# Editing an antibody Fv against NudC

The target is the Nudix hydrolase domain of the NAD-capped RNA hydrolase NudC from Escherichia coli.

Target sequence: PQIAPCIIVAIRRDDSILLAQHTRHRNGVHTVLAGFVEVGETLEQAVAREVMEESGIKVKNLRYVTSQPWPFPQSLMTAFMAEYDSGDIVIDPKELLEANWYRYDDLPLLPPPGTVARRLIEDT

Starting Fv, numbered sequentially along each chain: VH: EVQLVQSGAEVKKPGASVKVSCKASGYTSRRYTDHWVRQAPGQGLEWIGYINTERGWMTYARKFQGRVTMTADTSTSTVYMELSSLRSEDTAVYYCARQSVLFPGGFEYWGQGTLVTVSS VL: DVQVTQSPSSLSASVGDRVTITCRSSQSLDNDLSPNAWSWYLHKPGKAPQLLIYEATIRYSGVPDRFSGSGSGTDFTLTISSLQPEDFATYYCQQIGPYETTFGQGTKVEIK

The predicted pose of the binder on its target:
Amino acid sequence: PQIAPCIIVAIRRDDSILLAQHTRHRNGVHTVLAGFVEVGETLEQAVAREVMEESGIKVKNLRYVTSQPWPFPQSLMTAFMAEYDSGDIVIDPKELLEANWYRYDDLPLLPPPGTVARRLIEDT
Amino acid sequence: EVQLVQSGAEVKKPGASVKVSCKASGYTSRRYTDHWVRQAPGQGLEWIGYINTERGWMTYARKFQGRVTMTADTSTSTVYMELSSLRSEDTAVYYCARQSVLFPGGFEYWGQGTLVTVSS
Amino acid sequence: DVQVTQSPSSLSASVGDRVTITCRSSQSLDNDLSPNAWSWYLHKPGKAPQLLIYEATIRYSGVPDRFSGSGSGTDFTLTISSLQPEDFATYYCQQIGPYETTFGQGTKVEIK
């Protein structure tokens, strides 16, 4: 069977993290960004592309954190931390309802503990 | 809002095939996977498999491997499940269901169900 | 192959009762860094299933707070704190694995 590579990335800026409410999270949960790797891309290139497409932000200093299998479709999710480089937030409204910089000490409703998304948000 | 509308009830003979459709409306994102689940009379829910049109992938439950085919027509936002070599025990209500990809979630949206009756 | 055993298979209860339904997996699927999650559904005759709980503990949008999910490892529980007339239905748990998913056999909750 095939395994699709994908990325999930938390983006830090000073004492804040970029969090977004995806269109499917009408209950107000905010999380990090994710997407599939496309043909011809490295993982780092996929991070840069997905972050730009969904949020308009450029990032630097990517650091691999961990990987996780993910179902439906069968995927290998590769988790990264990144630092803000430049740009203002411009969301893709097909994917996101809202995105903003949230201070570490004043976070919105988060994904449940035990998810890689929650781990990235909590990993300083 | 988001709706999944399935094709109408079917009556088939053993050995025939059936193709059930599921049309989605109200969506702006392609970040979903479409599942098929059935319920035979007096039985619980049984997962058949999924199709993900973004990646072009299908995975079928072991029980159905070789008898089920899932396809999609992205221009009409419709997915199909075809079950071949029908037997009386395939009599069931067949549901399509939709799940978000890359993030935790259950099967959020369900079609109304399609009754398939297989009788000799 | 992962087996999911749901219990009880049926129960009788009155409006206002606390109801507990349990699912047990034959294998522990470590969820710390895995998408192996649990969902709960309500199913009434002639209607499509309705999602109640995902990720073992999170109520889906619009689900009343009398529904709660808990558990870890191999044992997962749905609790209805005060049963209402509209809650008489069949309930299914669902284990989500890396390649496949499995529903419990169902628990029919009937009015006493």
């Amino acid at each position: 069977p095939q395994i699709a590579p994908c990325i999930i990335v938390a983006i830090r800026r000073d004492d804040s993290i970029l969090l977004a409410q995806h269109t499917r999270h009408r209950n107000g949960v905010h999380t990090v960004l994710a997407g599939f790797v496309e043909v011809g891309e490295t993982l780092e290139q996929a991070v840069a592309r997905e972050v730009m497409e969904e949020s308009g932000i450029k990032v630097k200093n990517l650091r691999y954190v961990t990987s996780q299998p993910w179902p439906f479709p069968q995927s290998l999710m590769t988790a990264f931390m990144a630092e803000y480089d430049s740009g203002d937030i411009v969301i893709d409204p097909k994917e996101l309802l809202e995105a903003n910089w949230y201070r570490y000490d004043d976070l919105p409703l988060l994904p449940p503990p035990g998810t890689v998304a929650r781990r990235l948000i909590e990993d300083t | 809002e988001v709706q999944l509308v399935q094709s109408g009830a079917e009556v088939k003979k053993p050995g025939a095939s059936v193709k059930v459709s599921c049309k989605a409306s109200g969506y702006t994102s392609r970040r979903y996977t479409d599942h098929w689940v059935r319920q035979a009379p007096g039985q619980g829910l049984e997962w058949i498999g999924y199709i993900n049109t973004e990646r072009g992938w299908m995975t079928y439950a072991r029980k159905f491997q070789g008898r089920v085919t899932m396809t999609a027509d992205t221009s009409t936002s419709t997915v199909y499940m075809e079950l071949s070599s029908l037997r009386s025990e395939d009599t069931a209500v067949y549901y399509c269901a939709r799940q978000s990809v890359l993030f935790p979630g259950g099967f959020e949206y369900w079609g109304q169900g399609t009754l398939v009756t297989v009788s000799s | 192959d992962v087996q999911v055993t749901q219990s009880p298979s049926s129960l009788s209860a009155s409006v206002g009762d606390r109801v507990t339904i349990t699912c047990r997996s034959s294998q522990s699927l470590d969820n710390d860094l895995s998408p192996n999650a649990w969902s709960w559904y309500l199913h009434k005759p002639g209607k499509a299933p309705q999602l109640l709980i995902y990720e073992a503990t999170i109520r889906y949008s619009g689900v009343p707070d009398r529904f709660s999910g808990s558990g870890s490892g191999t044992d997962f529980t749905l609790t209805i704190s005060s049963l209402q007339p509209e809650d008489f239905a069949t309930y299914y748990c669902q284990q989500i694995g890396p390649y496949e998913t499995t529903f419990g056999q169902g628990t029919k909750v009937e009015i006493k």

All structures and binding outcomes here are computational estimates, and none has been measured.

## Light P35D

Light P35D, in CDR-L1, slightly improves predicted binding, and this design becomes the template for further edits. Neither residue holds a steady target contact, so the effect is probably indirect, perhaps through loop flexibility. Heavy T28 gains a hydrogen bond to the target K94 backbone, while heavy Y50 and R55 lose polar contacts.

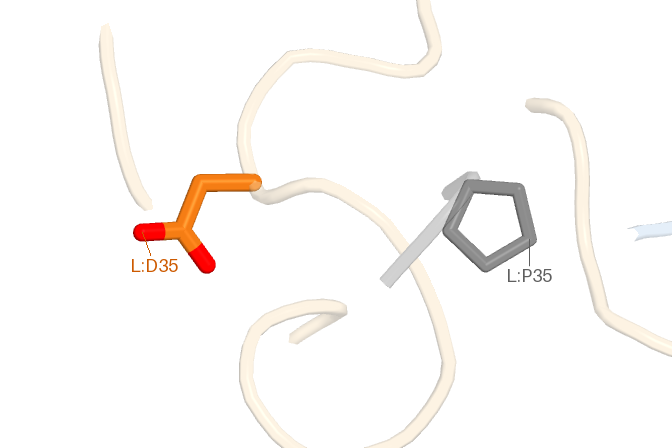
Light P35D, with the old binder overlaid on the new pose, the old side chain gray and the new orange; target residues, blue in other close-ups, are too distant to appear. Each close-up shows one of several predicted models, with close polar atoms joined by dashes; a bond that most other predictions lack is treated as absent in the text.

## Heavy F103I and light Y54N

With heavy F103I in CDR-H3 and light Y54N in the framework, computed binding goes down. Isoleucine still meets target H22, R24 and H25 but misses T31 and A34, which the larger ring reaches. Asparagine loses the tyrosine's hydrogen bond to target N27. Either loss of reach could be responsible.

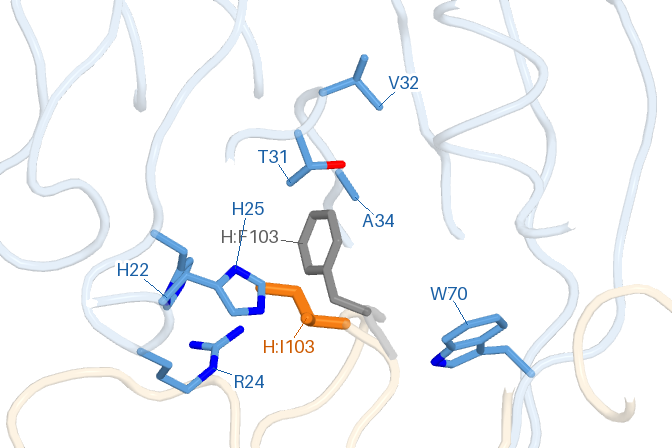
Heavy F103I among target H22, R24, H25, T31 and A34.

## Light S34A

The CDR-L1 edit light S34A ranks lower than the template. Serine grazes target Q68 and G114, whereas alanine, lacking the hydroxyl, grazes target W70. Such marginal contacts do not explain the decline.

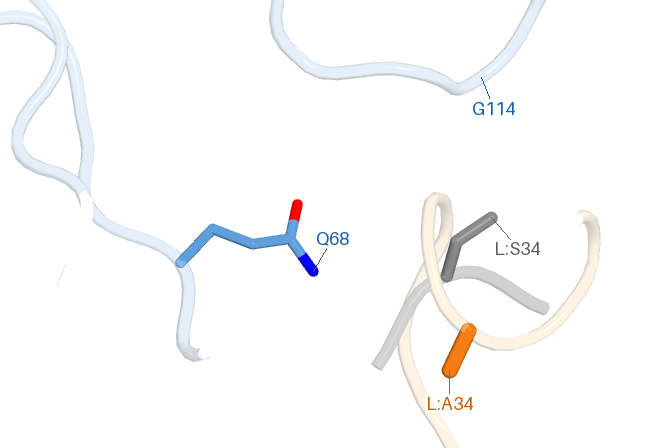
Light S34A near target Q68 and G114.

## Light I58Y and light G97F

Combining light I58Y in CDR-L2 with light G97F in CDR-L3 reduces predicted binding. Tyrosine lies against target P113 and G114 instead of P112, while phenylalanine, like glycine, only brushes target P71 and F72. The Fv shifts, possibly to accommodate the added bulk, and heavy T28 and S29 lose hydrogen bonds.

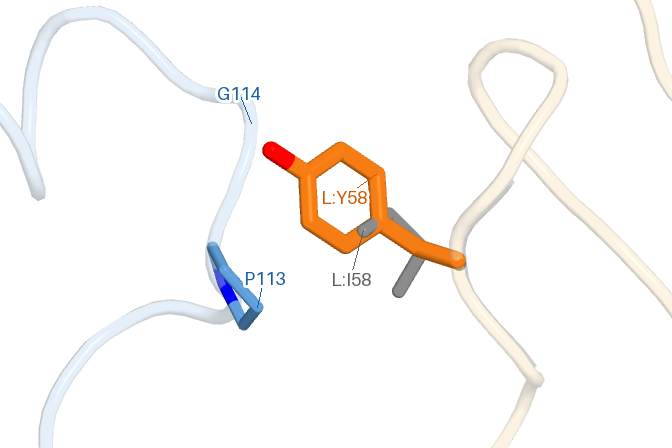
Light I58Y beside target P113 and G114, with the old binder overlaid on the new pose.

## Heavy R31V and heavy P104Y

Heavy R31V in CDR-H1 and heavy P104Y in CDR-H3 send computed binding sharply down. In the template, the arginine pairs with target E50 and bonds to the A34 backbone, and the proline rests against target W70, P112 and T115. The new design cannot be placed reliably, so lost charge and crowding remain only possible causes.

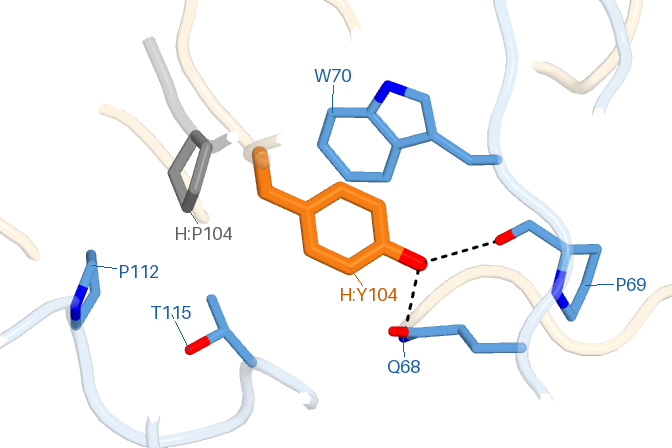
Heavy P104Y with target W70, P112 and T115.

## Heavy T33L and light T101V

The design carrying heavy T33L in CDR-H1 and light T101V in CDR-L3 ranks far lower. Both threonines touch target F72, and heavy T33 also hydrogen-bonds to its backbone. The edits remove both hydroxyls, and leucine adds bulk. Either change might disturb this site, but no dependable pose emerges to show how.

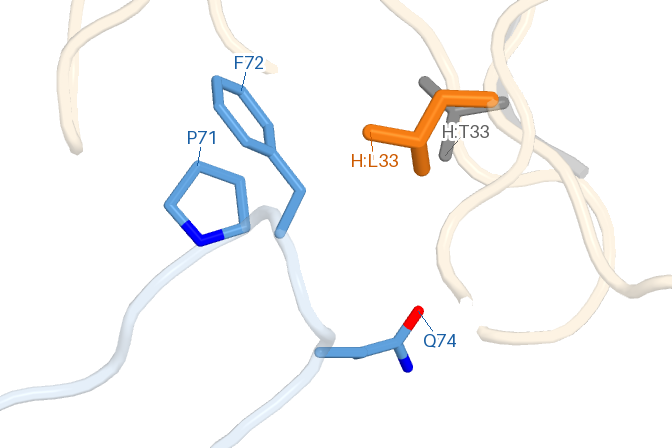
Heavy T33L near target P71, F72 and Q74, with the old binder overlaid on the new pose.

## Heavy H35F

Predicted binding is reduced by heavy H35F in CDR-H1. Both rings contact target F72, but heavy T28 and R31 lose their bonds to the target backbone as heavy Y27 gains contacts. Histidine's smaller, polar ring may support the loop in a way that phenylalanine cannot.

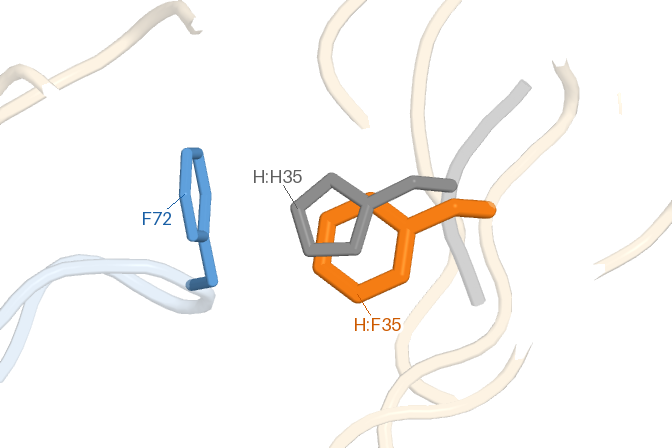
Heavy H35F beside target F72.

## Heavy E54D and heavy W57M

Heavy E54D and heavy W57M, both in CDR-H2, improve predicted binding and enter the template together. The shorter aspartate largely withdraws from target F36. Methionine keeps tryptophan's packing with target Q2, I3 and P73, trades A4 for Q74, and gives up the hydrogen bond to Q2.

Nearby, heavy R55 regains a salt bridge to target E38, and heavy Y50 bonds to target Q74. Smaller side chains may let the loop settle better, although neither edit can be credited alone.

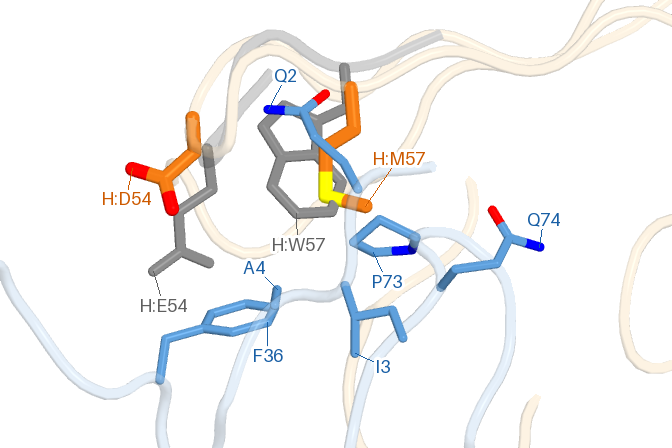
Heavy W57M and E54D with target Q2, I3, A4, F36, P73 and Q74.

## Heavy D54F

Computed binding goes down with heavy D54F. The ring packs against target F36, which aspartate scarcely reaches, but heavy R31 loses its links to target A34 and E50. A plausible aromatic contact apparently fails to repay the rearrangement around it.

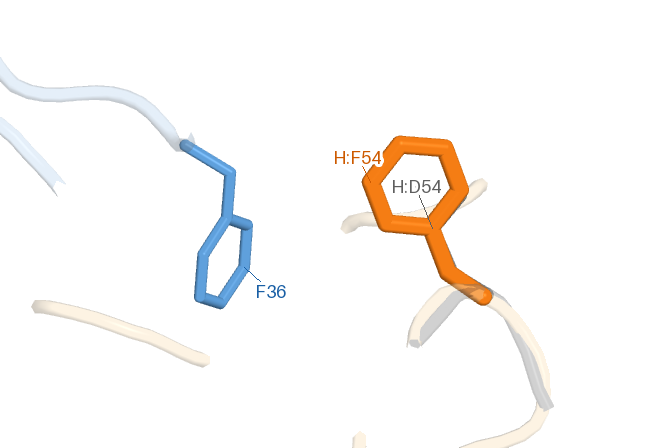
Heavy D54F beside target F36.

## Heavy N52M

Heavy N52M, in CDR-H2, ranks lower. Methionine keeps asparagine's contact with target P73 and adds F36, yet heavy T33 loses both its packing and its hydrogen bond at target F72. The compact, polar asparagine may better preserve that neighboring site.

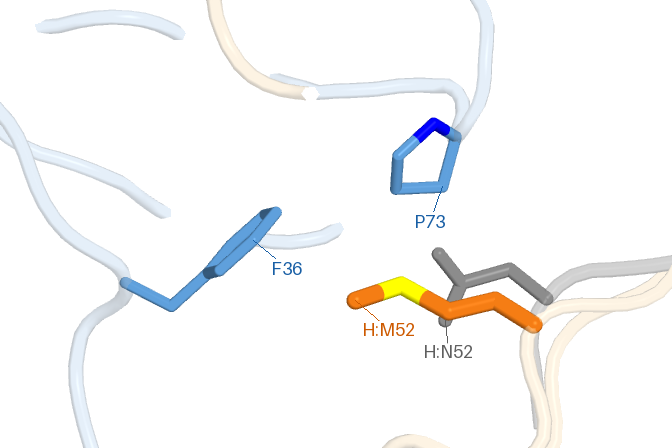
Heavy N52M with target F36 and P73.

## Light P98W and light E100M

After light P98W and light E100M in CDR-L3, predicted binding is essentially unchanged, and the template stays. Tryptophan exchanges proline's backbone hydrogen bond to target Q74 for packing against target P69 and Q74, perhaps an even trade. Methionine, like glutamate, only skims target F72.

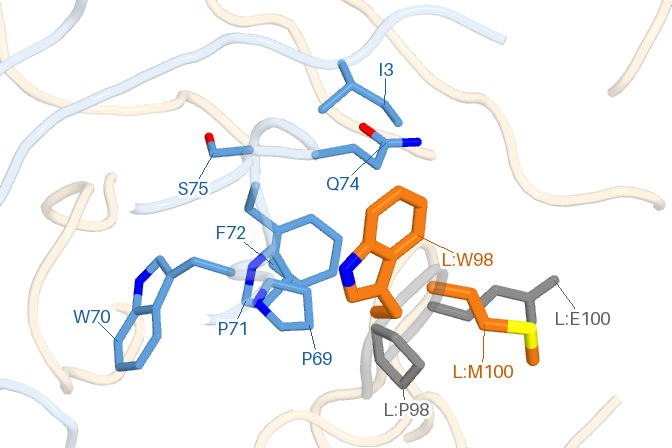
Light P98W and E100M near target P69, F72 and Q74.

## Heavy R55L and heavy E108M

Pairing heavy R55L in CDR-H2 with heavy E108M in CDR-H3 reduces predicted binding. Leucine retains contact with target F36 and bonds through its backbone to target Q2, but loses arginine's salt bridge to target E38 and hydrogen bond to the V37 backbone. Methionine lies closer against target R24 than glutamate does. The lost polar contacts are a plausible cause, though the edits are not separated.

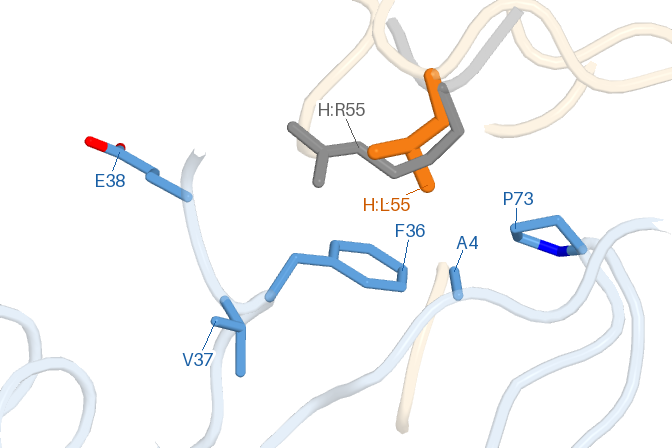
Heavy R55L with target A4, F36, V37 and E38.

## Light Y54Q and light I96M

With light Y54Q in the framework and light I96M in CDR-L3, the design ranks lower. Tyrosine here packs against and hydrogen-bonds to target H25, whereas glutamine merely grazes target R24. Methionine preserves isoleucine's contact with target F72. Both replacements of light Y54 thus accompany a decline, suggesting that its ring is useful, but each has a companion edit.

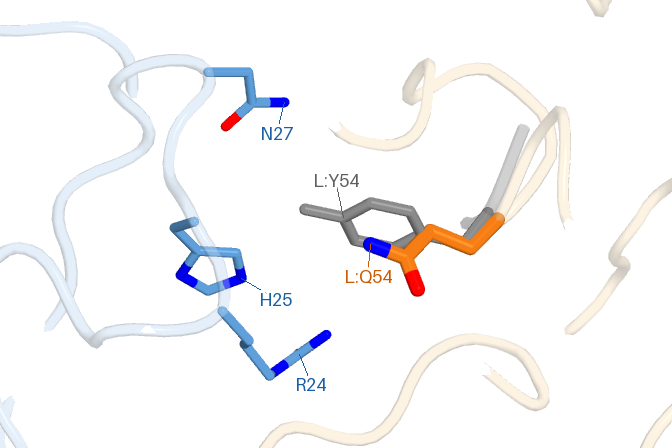
Light Y54Q near target R24, H25 and N27.

## Heavy Y50G and heavy D54F

The CDR-H2 edits heavy Y50G and heavy D54F greatly reduce predicted binding. Glycine gives up tyrosine's packing across target F72, P73 and Q74 and its hydrogen bonds to Q74. Phenylalanine again meets target F36. Because heavy D54F alone costs less, removing the tyrosine probably accounts for the further drop.

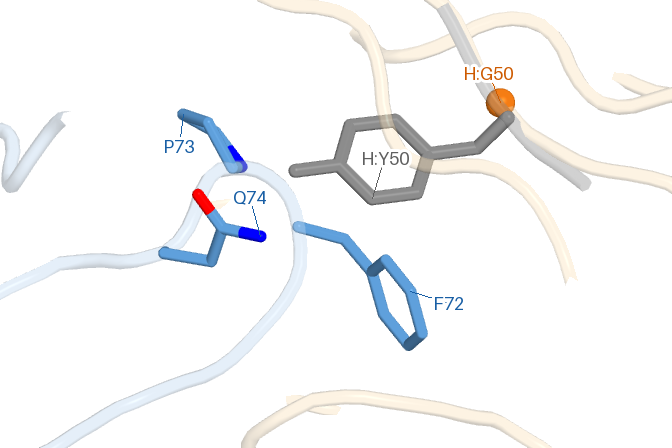
Heavy Y50G with target F72, P73 and Q74.

## Light D32T

Light D32T, in CDR-L1, leaves computed binding about level and is not carried forward. Aspartate hardly engages target Q68, while threonine bonds to it through the backbone. Heavy R31 loses its salt bridges to target E50 and E54 as heavy S29 gains contacts, so those bridges appear replaceable.

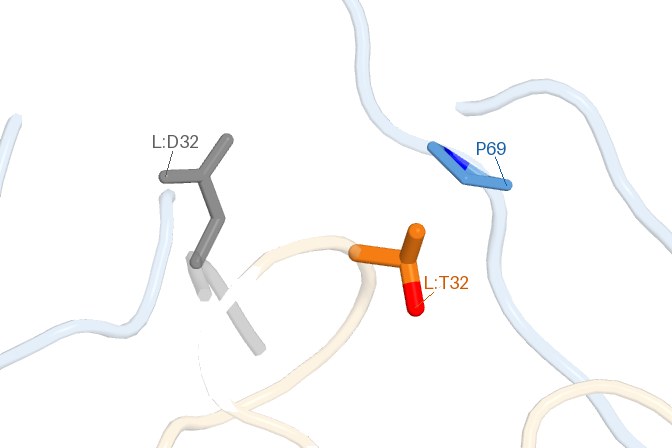
Light D32T near target P69, with the old binder overlaid on the new pose.

## Heavy Q99K and heavy E108D

When CDR-H3 carries heavy Q99K and heavy E108D, computed binding goes down. Lysine presses more closely on target F72 than glutamine does, and either acid only brushes target R24. Burying a charge beside the nonpolar ring may be costly. Heavy Y50 and light P98 also each lose a hydrogen bond to target Q74.

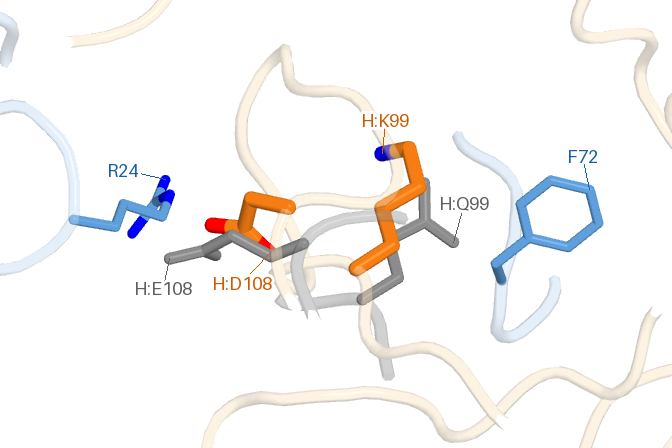
Heavy Q99K and E108D with target R24 and F72.

## Heavy E108D and light L33E

Heavy E108D with light L33E, in CDR-L1, ranks slightly higher and becomes the template. Aspartate now forms a salt bridge with target R24. Glutamate keeps leucine's contact with target W70, trades P71 for T115, and accepts a hydrogen bond from the backbone of helical V116, which a leucine side chain cannot do. Either new polar contact could supply the small gain.

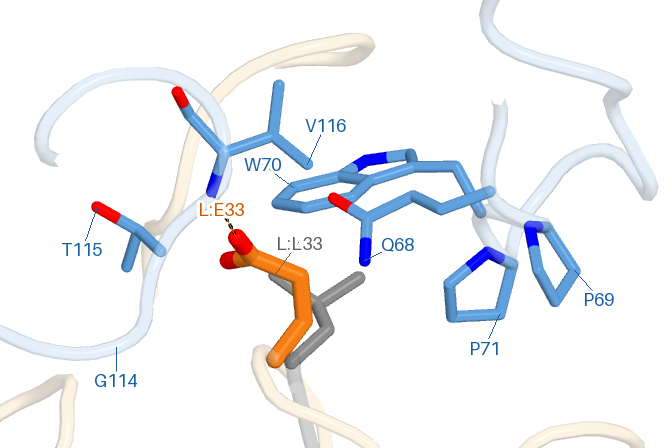
Light L33E among target W70, P71, T115 and V116.

## Heavy H35Y and light E33L

Heavy H35Y together with the reversion light E33L reduces predicted binding steeply. Tyrosine puts a larger ring where histidine meets target F72, and leucine removes the carboxylate that bonds to target V116. No reliable pose results, so crowding at heavy position 35 is only an inference.

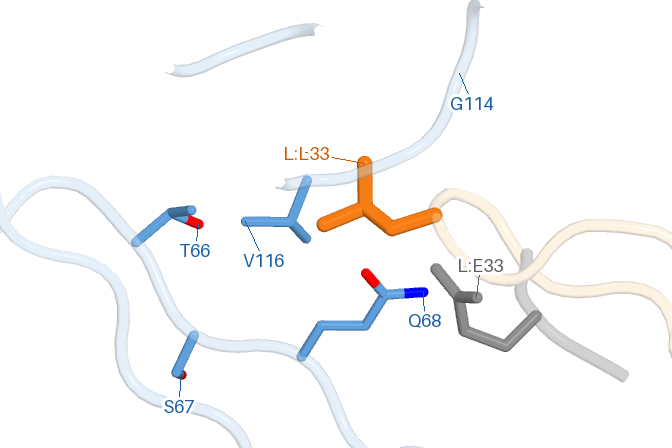
Light E33L near target Q68, G114 and V116, with the old binder overlaid on the new pose.

## Heavy H35F on the updated template

On this template, heavy H35F alone ranks far lower. Histidine contacts target F72, but the phenylalanine design has no trustworthy placement to compare. The penalty exceeds that of the same edit earlier, suggesting that the intervening edits leave this site less tolerant.

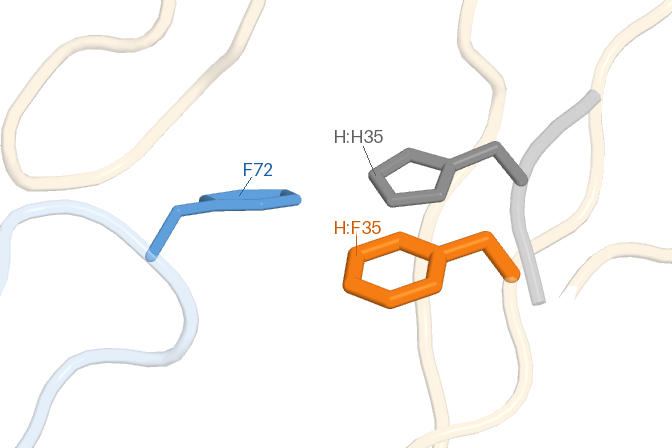
Heavy H35F on the updated template, beside target F72.

## What the predictions favor

The best design carries heavy E54D, W57M and E108D with light L33E and P35D. It ranks far higher than the start, and its interface is predicted with confidence.

Final sequence: VH: EVQLVQSGAEVKKPGASVKVSCKASGYTSRRYTDHWVRQAPGQGLEWIGYINTDRGMMTYARKFQGRVTMTADTSTSTVYMELSSLRSEDTAVYYCARQSVLFPGGFDYWGQGTLVTVSS VL: DVQVTQSPSSLSASVGDRVTITCRSSQSLDNDESDNAWSWYLHKPGKAPQLLIYEATIRYSGVPDRFSGSGSGTDFTLTISSLQPEDFATYYCQQIGPYETTFGQGTKVEIK

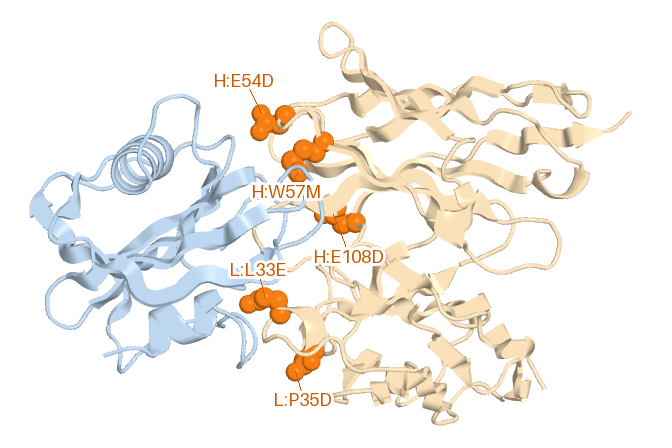
The final complex, with the target pale blue, the binder pale orange and side chains that differ from the start as orange spheres.

The predictions favor a close fit around the target loop from F72 to Q74. It comes from compact polar residues at heavy T33, H35 and N52 and a hydrogen-bonding aromatic at heavy Y50, supported by light I96 and T101. In CDR-H3, nonpolar heavy V101, L102, F103 and P104 cover the surface around target A34, F36 and W70.

Around this core, the favored design matches heavy R55 to target E38, heavy D108 to target R24, and light E33 to the target V116 backbone, and it retains heavy R31 and light Y54. It has a short acid at heavy 54, flexible methionine at heavy 57 and aspartate at light 35. Many of these preferences rest on paired edits and remain tentative.

The predictions disfavor larger aromatic rings at heavy 35, methionine at heavy 52, phenylalanine at heavy 54, alanine at light 34 and removal of the heavy Y50 side chain. Extra hydrophobic contact alone does not improve computed binding in these designs, whereas the gains accompany new polar contacts around a preserved core.